# Side-chain swaps in a nanobody against HapK

The target was the REDY-like protein HapK from Pseudomonadota.

Target sequence: MPKFLLIAINGPTDGEGDEAAYNEWYDQVHAVDLMSVEGARSVRRFKVEAQNRIDKPYVNVTEIEGESAEAVMKELAEKASTFSDKIDRSSSVFILGREITKSV

Starting nanobody, numbered sequentially: QVQLVESGGGLVQAGGSLRLSCAASRRLDFGEAVAWFRQAPGKEREFVAKIILIIDKTTYGDSVKGRFTISRDNAEYLVYLQMDSLKPEDTAVYYCAAGNVLFGLEREGDLDYWGQGTQVTVSS

Predicted complex (target, then binder):
């Protein structure tokens, strides 16, 4: 089964308390929703320590197995219907990558 | 990068119909969705409708539900907004926009690409 990596780079809106609310929502709601997607194997979050082009503080990495990129995206679109005003969408990034090398 | 061009706007009598078209400069990929927004003078842009292309799911704003229909043609380069039972309150500049399906797509900041807009005027 092909493996995919969903990478999301984003962050909270710029209001008082928004970072705490963003992280709580992400951990309690959004990460759970992502793990419910067919083929999802892991959800890992990282705080950005260095960057040169994407000025956002958090990275989410979701490992997903599926038959194709289209099949994986279809599952994401159907299951990850999470709306949140806690994400500042400006300059936010989403990438879906297909694994092309075997892990060693 | 995608460029979006709206067409089909104009003047129409209340109760009438109009069909707007949105042409994309390339085939939208399966991670993309199209939305229509509108802006009346002195107001913020308002969500009208969206279509999530990969699952063929449509969603409508409350003020247009039952009167407007978003659709696409088989070439996947065109998205339509069929507007029926038009009211003077529907007078606005209508914008086509595109963005990532993983965002809500109902707030202006959720969309990555915007057309330049087409005027729709509904006379009483």
């Amino acid at each position: 089964m092909p493996k995919f990596l969903l990478i999301a780079i984003n962050g909270p809106t710029d209001g008082e308390g928004d970072e705490a609310a963003y992280n709580e929502w992400y951990d309690q709601v959004h990460a759970v929703d992502l793990m419910s997607v067919e083929g999802a194997r892991s959800v890992r979050r990282f705080k950005v320590e260095a960057q040169n082009r994407i000025d956002k503080p958090y990275v989410n990495v979701t490992e997903i197995e599926g038959e194709s990129a289209e099949a994986v995206m279809k599952e994401l679109a159907e299951k990850a219907s999470t709306f949140s005003d806690k994400i500042d969408r400006s300059s936010s990034v989403f990438i879906l990558g297909r694994e092309i090398t075997k892990s060693v | 990068q995608v460029q979006l061009v709206e067409s089909g706007g104009g003047l129409v009598q209340a109760g009438g119909s109009l069909r707007l078209s949105c042409a994309a400069s390339r085939r939208l990929d399966f991670g993309e969705a199209v939305a229509w927004f509108r802006q009346a003078p002195g107001k913020e842009r308002e969500f009208v409708a969206k279509i999530i292309l990969i699952i063929d799911k449509t969603t409508y704003g409350d003020s247009v539900k039952g009167r407007f229909t978003i659709s696409r043609d088989n070439a996947e380069y065109l998205v339509y907004l069929q507007m029926d039972s038009l009211k003077p309150e529907d007078t606005a500049v209508y914008y086509c926009a595109a963005g990532n399906v993983l965002f809500g797509l109902e707030r202006e900041g959720d969309l990555d690409y915007w057309g330049q807009g087409t005027q729709v005027t509904v006379s009483s």

The structures and effects described here are plausible but untested predictions from a structural model.

## Round 1: I55R

Ile55, in the nanobody's CDR2, rested against Lys74, Ala77 and Glu78 on a target helix. The verdict on I55R was reduced predicted binding compared with the starting design, which remained the template, the best design so far. The arginine could not be placed reliably. Its charge probably suited neither the nonpolar contact nor nearby Lys74.

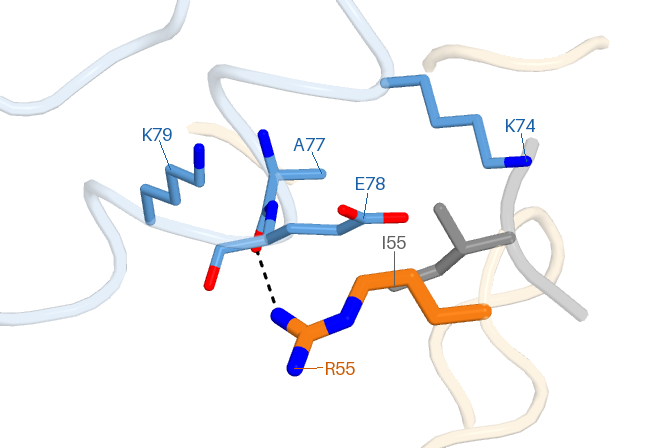
I55R (old side chain gray, new orange) with target Lys74, Ala77, Glu78 and Lys79 (blue). Each close-up shows one of several predicted models, with close polar atoms joined by dashes; the description keeps to bonds found in a majority of the models.

## Round 2: G104T

Gly104, in CDR3, only grazed Arg89 in a target loop. Variant G104T had a predicted affinity similar to the template's and was not kept. Threonine brushed target Phe83 and Arg89, apparently too lightly to matter.

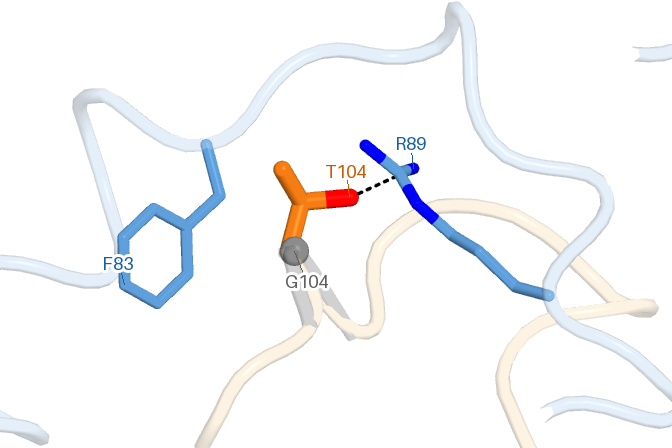
G104T with target Phe83 and Arg89.

## Round 3: D110I

CDR3's Asp110 lay against target Arg89 and formed a salt bridge with it. Scoring D110I suggested poorer binding, so it was dropped. Isoleucine still touched Arg89 but could not pair with its charge, the likely cost. The nanobody's Arg107 also lost contact with target Asp85.

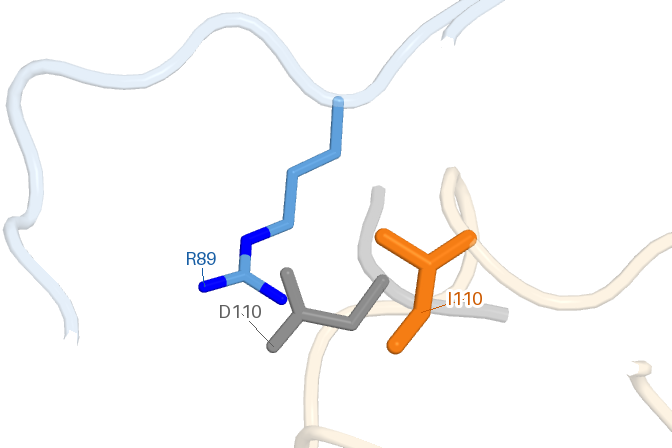
D110I with target Arg89.

## Round 4: V101I

Val101, in CDR3, sat against Met73 and Ala77 of the target helix. The verdict on V101I was essentially unchanged predicted binding, and valine stayed. Isoleucine met the same residues, so its extra carbon seemed to add little. A new hydrogen bond from the nanobody's Arg107 to the backbone of target Asp85 brought no evident gain.

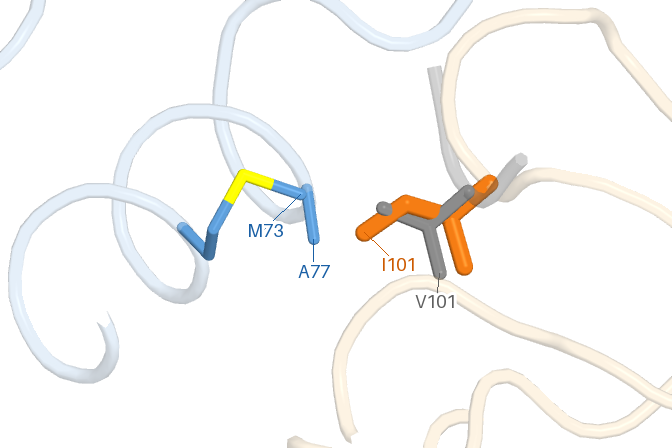
V101I with target Met73 and Ala77.

## Round 5: I55K

This swap put lysine in place of Ile55, which touched target Lys74, Ala77 and Glu78. Variant I55K had lower predicted affinity than the template and was discarded. Like arginine, lysine found no dependable position. Although either could in principle pair with Glu78, this spot seemed to prefer a compact, nonpolar side chain.

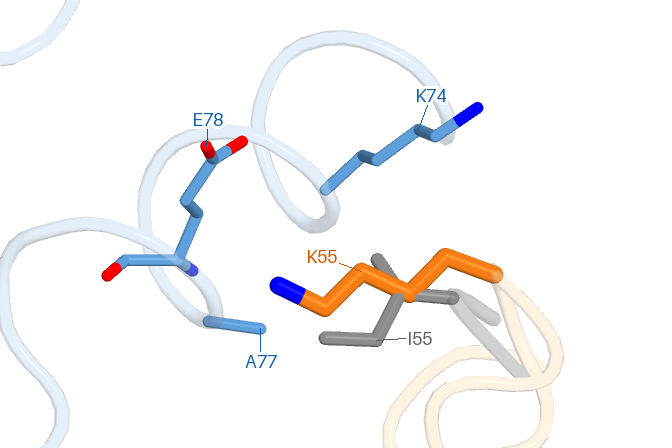
I55K with target Lys74, Ala77 and Glu78.

## Round 6: N100F

Asn100, in CDR3, leaned on Phe94 in a target strand. Scoring N100F suggested better binding, and the variant became the template. Phenylalanine kept the Phe94 contact and also reached target Met73. A ring spanning these hydrophobic residues probably buried them better than a small polar amide, outweighing the lost contact between the nanobody's Arg107 and target Asp85.

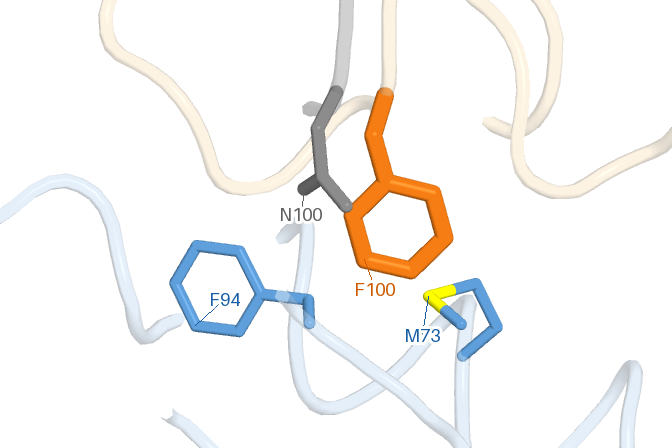
N100F with target Met73 and Phe94.

## Round 7: G109L/D110N

In CDR3, Gly109 skimmed target Arg89, while Asp110 held the salt bridge to it. The verdict on G109L/D110N was weaker predicted binding, and neither swap was kept. Leu109 made no consistent contact, and Asn110 touched Arg89 without a charge to pair. The nanobody's Val101 and Leu102 also lost target Met73 and Leu6, respectively. The missing bridge echoed D110I, but replacing a flexible glycine may have contributed.

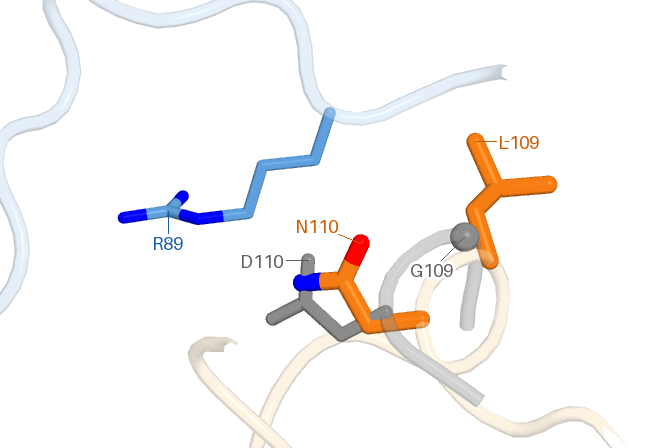
G109L/D110N with target Arg89.

## Round 8: I54V/F103L

CDR2's Ile54 touched target Glu70, Met73 and Lys74, while CDR3's Phe103 met target Arg89, Ser92 and Phe94. Variant I54V/F103L showed higher predicted affinity and replaced the template, with N100F retained. Val54 kept Met73 and Lys74, and Leu103 kept only Phe94. Fewer contacts did not explain the gain, and neither swap could be credited alone.

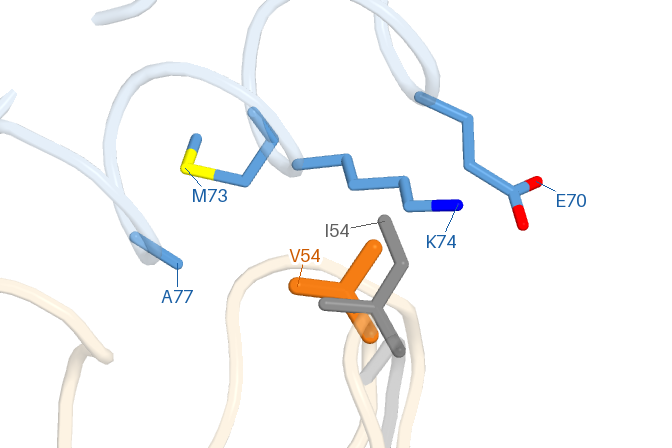
I54V with target Glu70, Met73, Lys74 and Ala77.

## Round 9: L102V/L111V

CDR3's Leu102 nestled among target Leu6, Leu76 and Phe94, whereas Leu111 had no lasting target contact. Scoring L102V/L111V pointed to poorer binding, so the template stood. Val102 merely brushed target Met73, Val111 stayed clear, and the nanobody's Leu103 lost Phe94. Valine was probably too short for this hydrophobic patch, though this round could not separate the swaps.

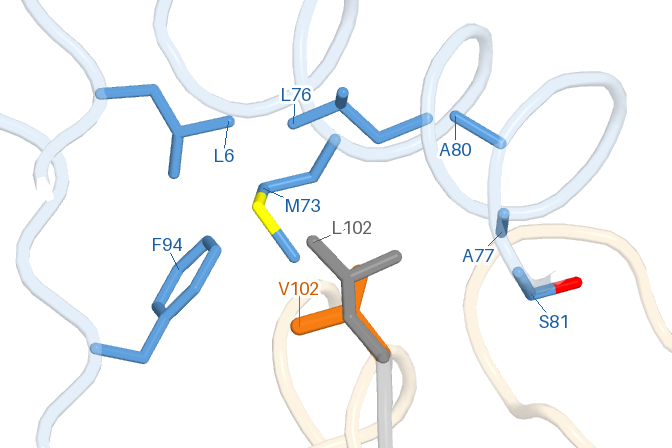
L102V with target Leu6, Met73, Leu76, Ala77, Ala80, Ser81 and Phe94.

## Round 10: G104A

In this template, Gly104 lightly touched target Phe83. The verdict on G104A was no real change in predicted binding, and glycine remained. Alanine grazed target Arg89 instead, and the nanobody's Asp110 picked up target Ser90. As with threonine, the position seemed too peripheral to count.

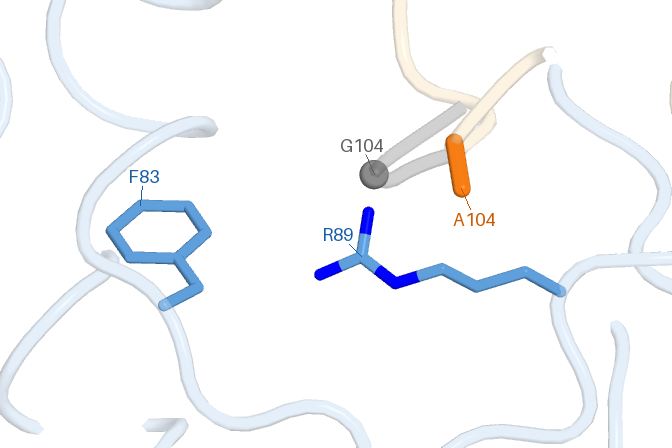
G104A with target Phe83 and Arg89.

## Round 11: D29T

Asp29, in CDR1, made no persistent contact with the target. Variant D29T roughly matched the template in predicted affinity and was set aside. Threonine also stayed away from HapK, which probably explained why removing the charge mattered little.

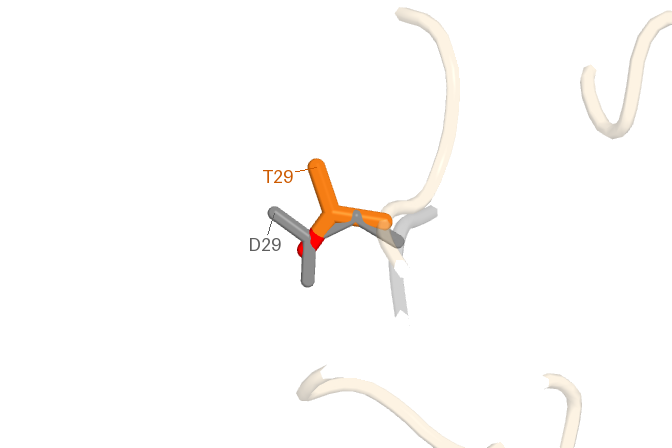
D29T, with no target residue close enough to draw.

## Round 12: V101Y

The template's Val101 rested on target Met73. Scoring V101Y suggested weaker binding, and it was not adopted. Tyrosine touched Met73 and Ala77 and formed a hydrogen bond to the Met73 backbone, so the contacts did not explain the loss. Its bulky ring may have been awkward to fit against the helix.

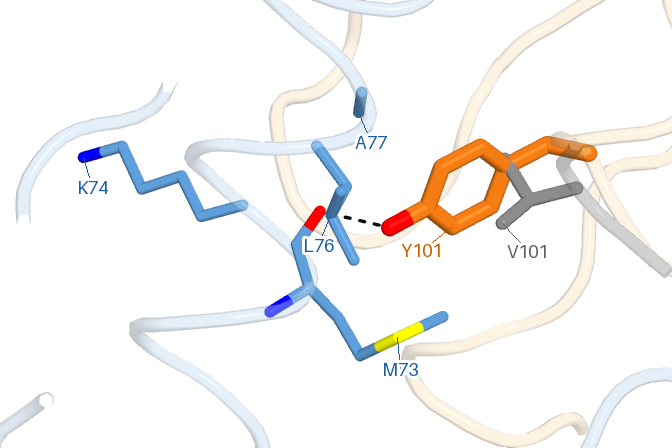
V101Y with target Met73, Lys74, Leu76 and Ala77.

## Round 13: L102V

Here only Leu102, the nanobody's contact with target Leu6, Leu76 and Phe94, was swapped. The verdict on L102V was reduced predicted binding, so leucine stayed. Valine reached only Phe94, while neighboring Leu103 traded its Phe94 contact for a backbone hydrogen bond to target Arg89. L102V was thus costly even without L111V, probably because the patch needed leucine's reach.

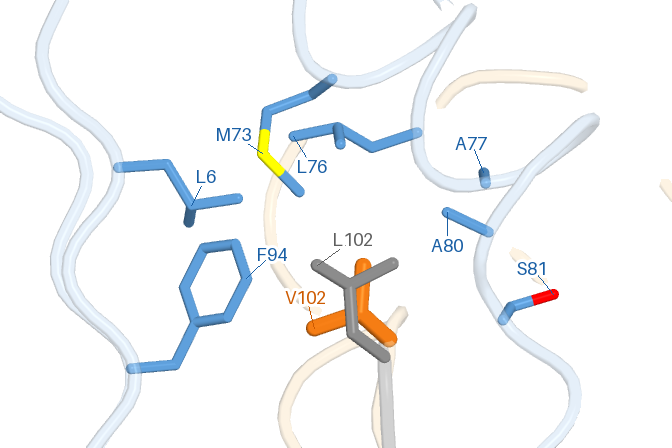
L102V with target Leu6, Met73, Leu76, Ala77, Ala80, Ser81 and Phe94.

## Round 14: R107E

CDR3's Arg107 sat near target Arg89, placing two positive charges together. Variant R107E had about the same predicted affinity as the template and was not carried forward. Glutamate formed a salt bridge with Arg89, yet gained nothing. Perhaps water screened the pair, or the nanobody's Asp110 already satisfied that charge.

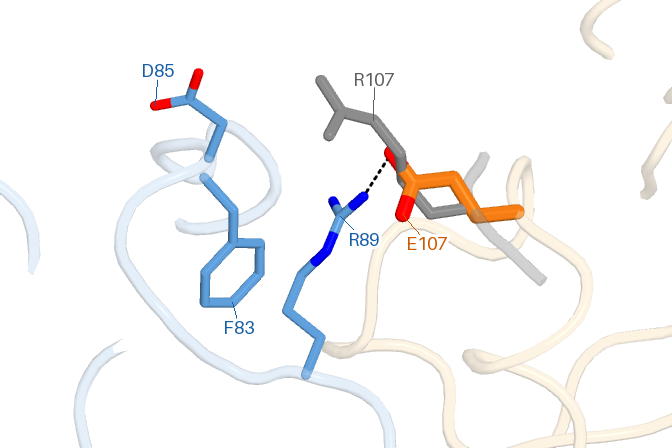
R107E with target Phe83, Asp85 and Arg89.

## Round 15: F30E

CDR1's Phe30 covered Ala69, Glu70 and Met73 on the target helix. Scoring F30E indicated poorer binding, and the swap was rejected. Glutamate touched only Glu70, a like charge, and the nanobody's Val101 lost Met73. Repulsion and the loss of hydrophobic cover probably both hurt.

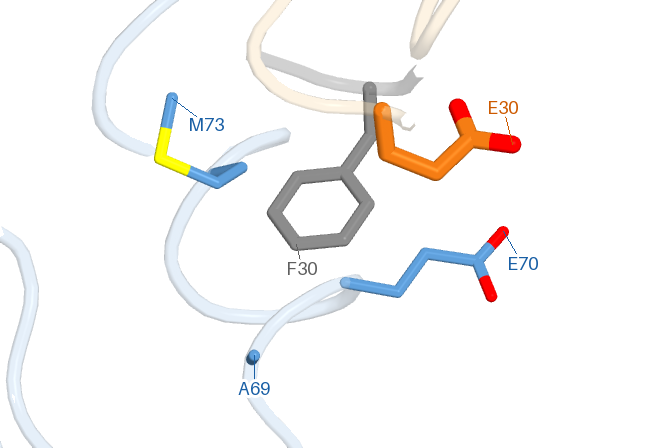
F30E with target Ala69, Glu70 and Met73.

## Round 16: F30G

This swap removed the ring that Phe30 laid across target Ala69, Glu70 and Met73. The verdict on F30G was greatly reduced predicted binding, and the template was unchanged. Glycine scarcely reached Met73, and a new contact between the nanobody's Leu102 and target Ala80 did not compensate. With no charge introduced, the missing bulk seemed the main cause, perhaps compounded by a floppier loop.

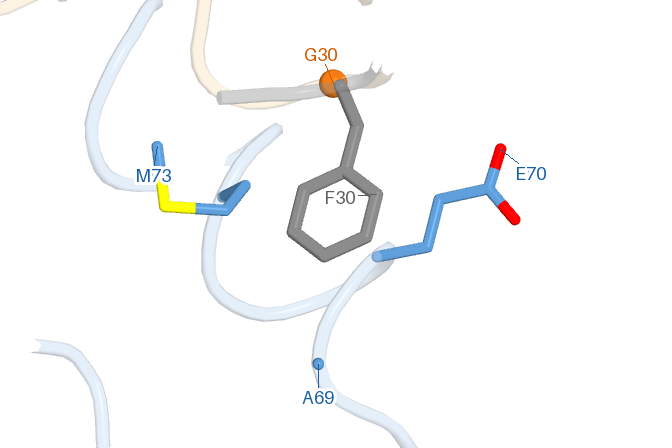
F30G with target Ala69, Glu70 and Met73.

## Round 17: V101P

Val101, still resting on target Met73, was swapped for proline. Variant V101P had higher predicted affinity and became the template. Proline kept the Met73 contact, and the adjacent Leu102 gained target Ala77. Since neither isoleucine nor tyrosine had helped, the benefit probably came from proline restraining the backbone and seating CDR3 against the helix.

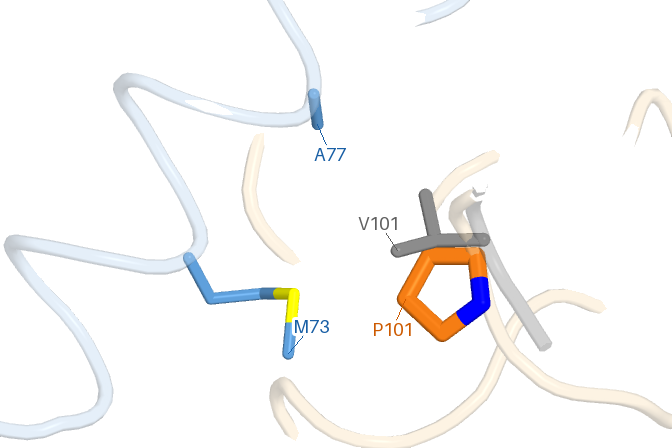
V101P with target Met73 and Ala77.

## The final design: I54V/N100F/V101P/F103L

The best design carried these four swaps and was predicted to bind far better than the start, although its modelled interface was only moderately certain.

Final sequence: QVQLVESGGGLVQAGGSLRLSCAASRRLDFGEAVAWFRQAPGKEREFVAKIILVIDKTTYGDSVKGRFTISRDNAEYLVYLQMDSLKPEDTAVYYCAAGFPLLGLEREGDLDYWGQGTQVTVSS

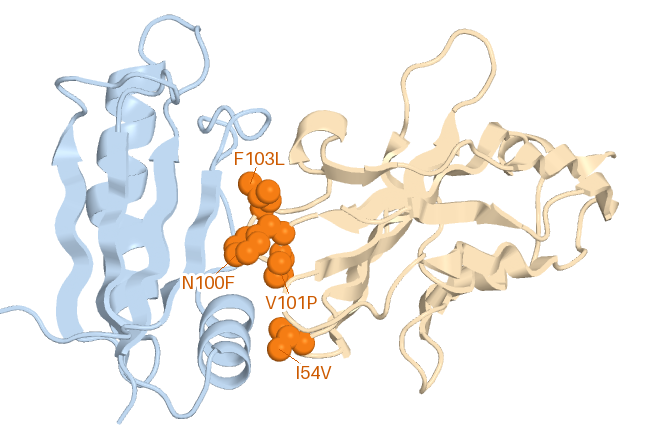
The final complex, with the target pale blue, the nanobody pale orange and the changed side chains as orange spheres.

## What HapK wants from a binder

The predictions favored hydrophobic cover around target Met73, which the nanobody's Phe30, Val54, Phe100, Pro101 and Leu102 all touched in the final model. They favored a large ring at 30, a ring bridging Met73 and Phe94 at 100, and a compact, rigid proline at 101. Position 102 called for leucine's reach toward target Leu6 and Leu76, and 55 for a nonpolar side chain against the helix. Val54 and Leu103 were supported only as a pair.

Beside this patch, the predictions favored an acidic residue at 110 to pair with target Arg89, while an added bridge from 107 offered nothing. Positions 29 and 104 tolerated the small side chains tried. The swaps to avoid, by these predictions, were those that put a positive charge at 55, glutamate or glycine at 30, tyrosine at 101, a shorter side chain at 102 or a neutral one at 110.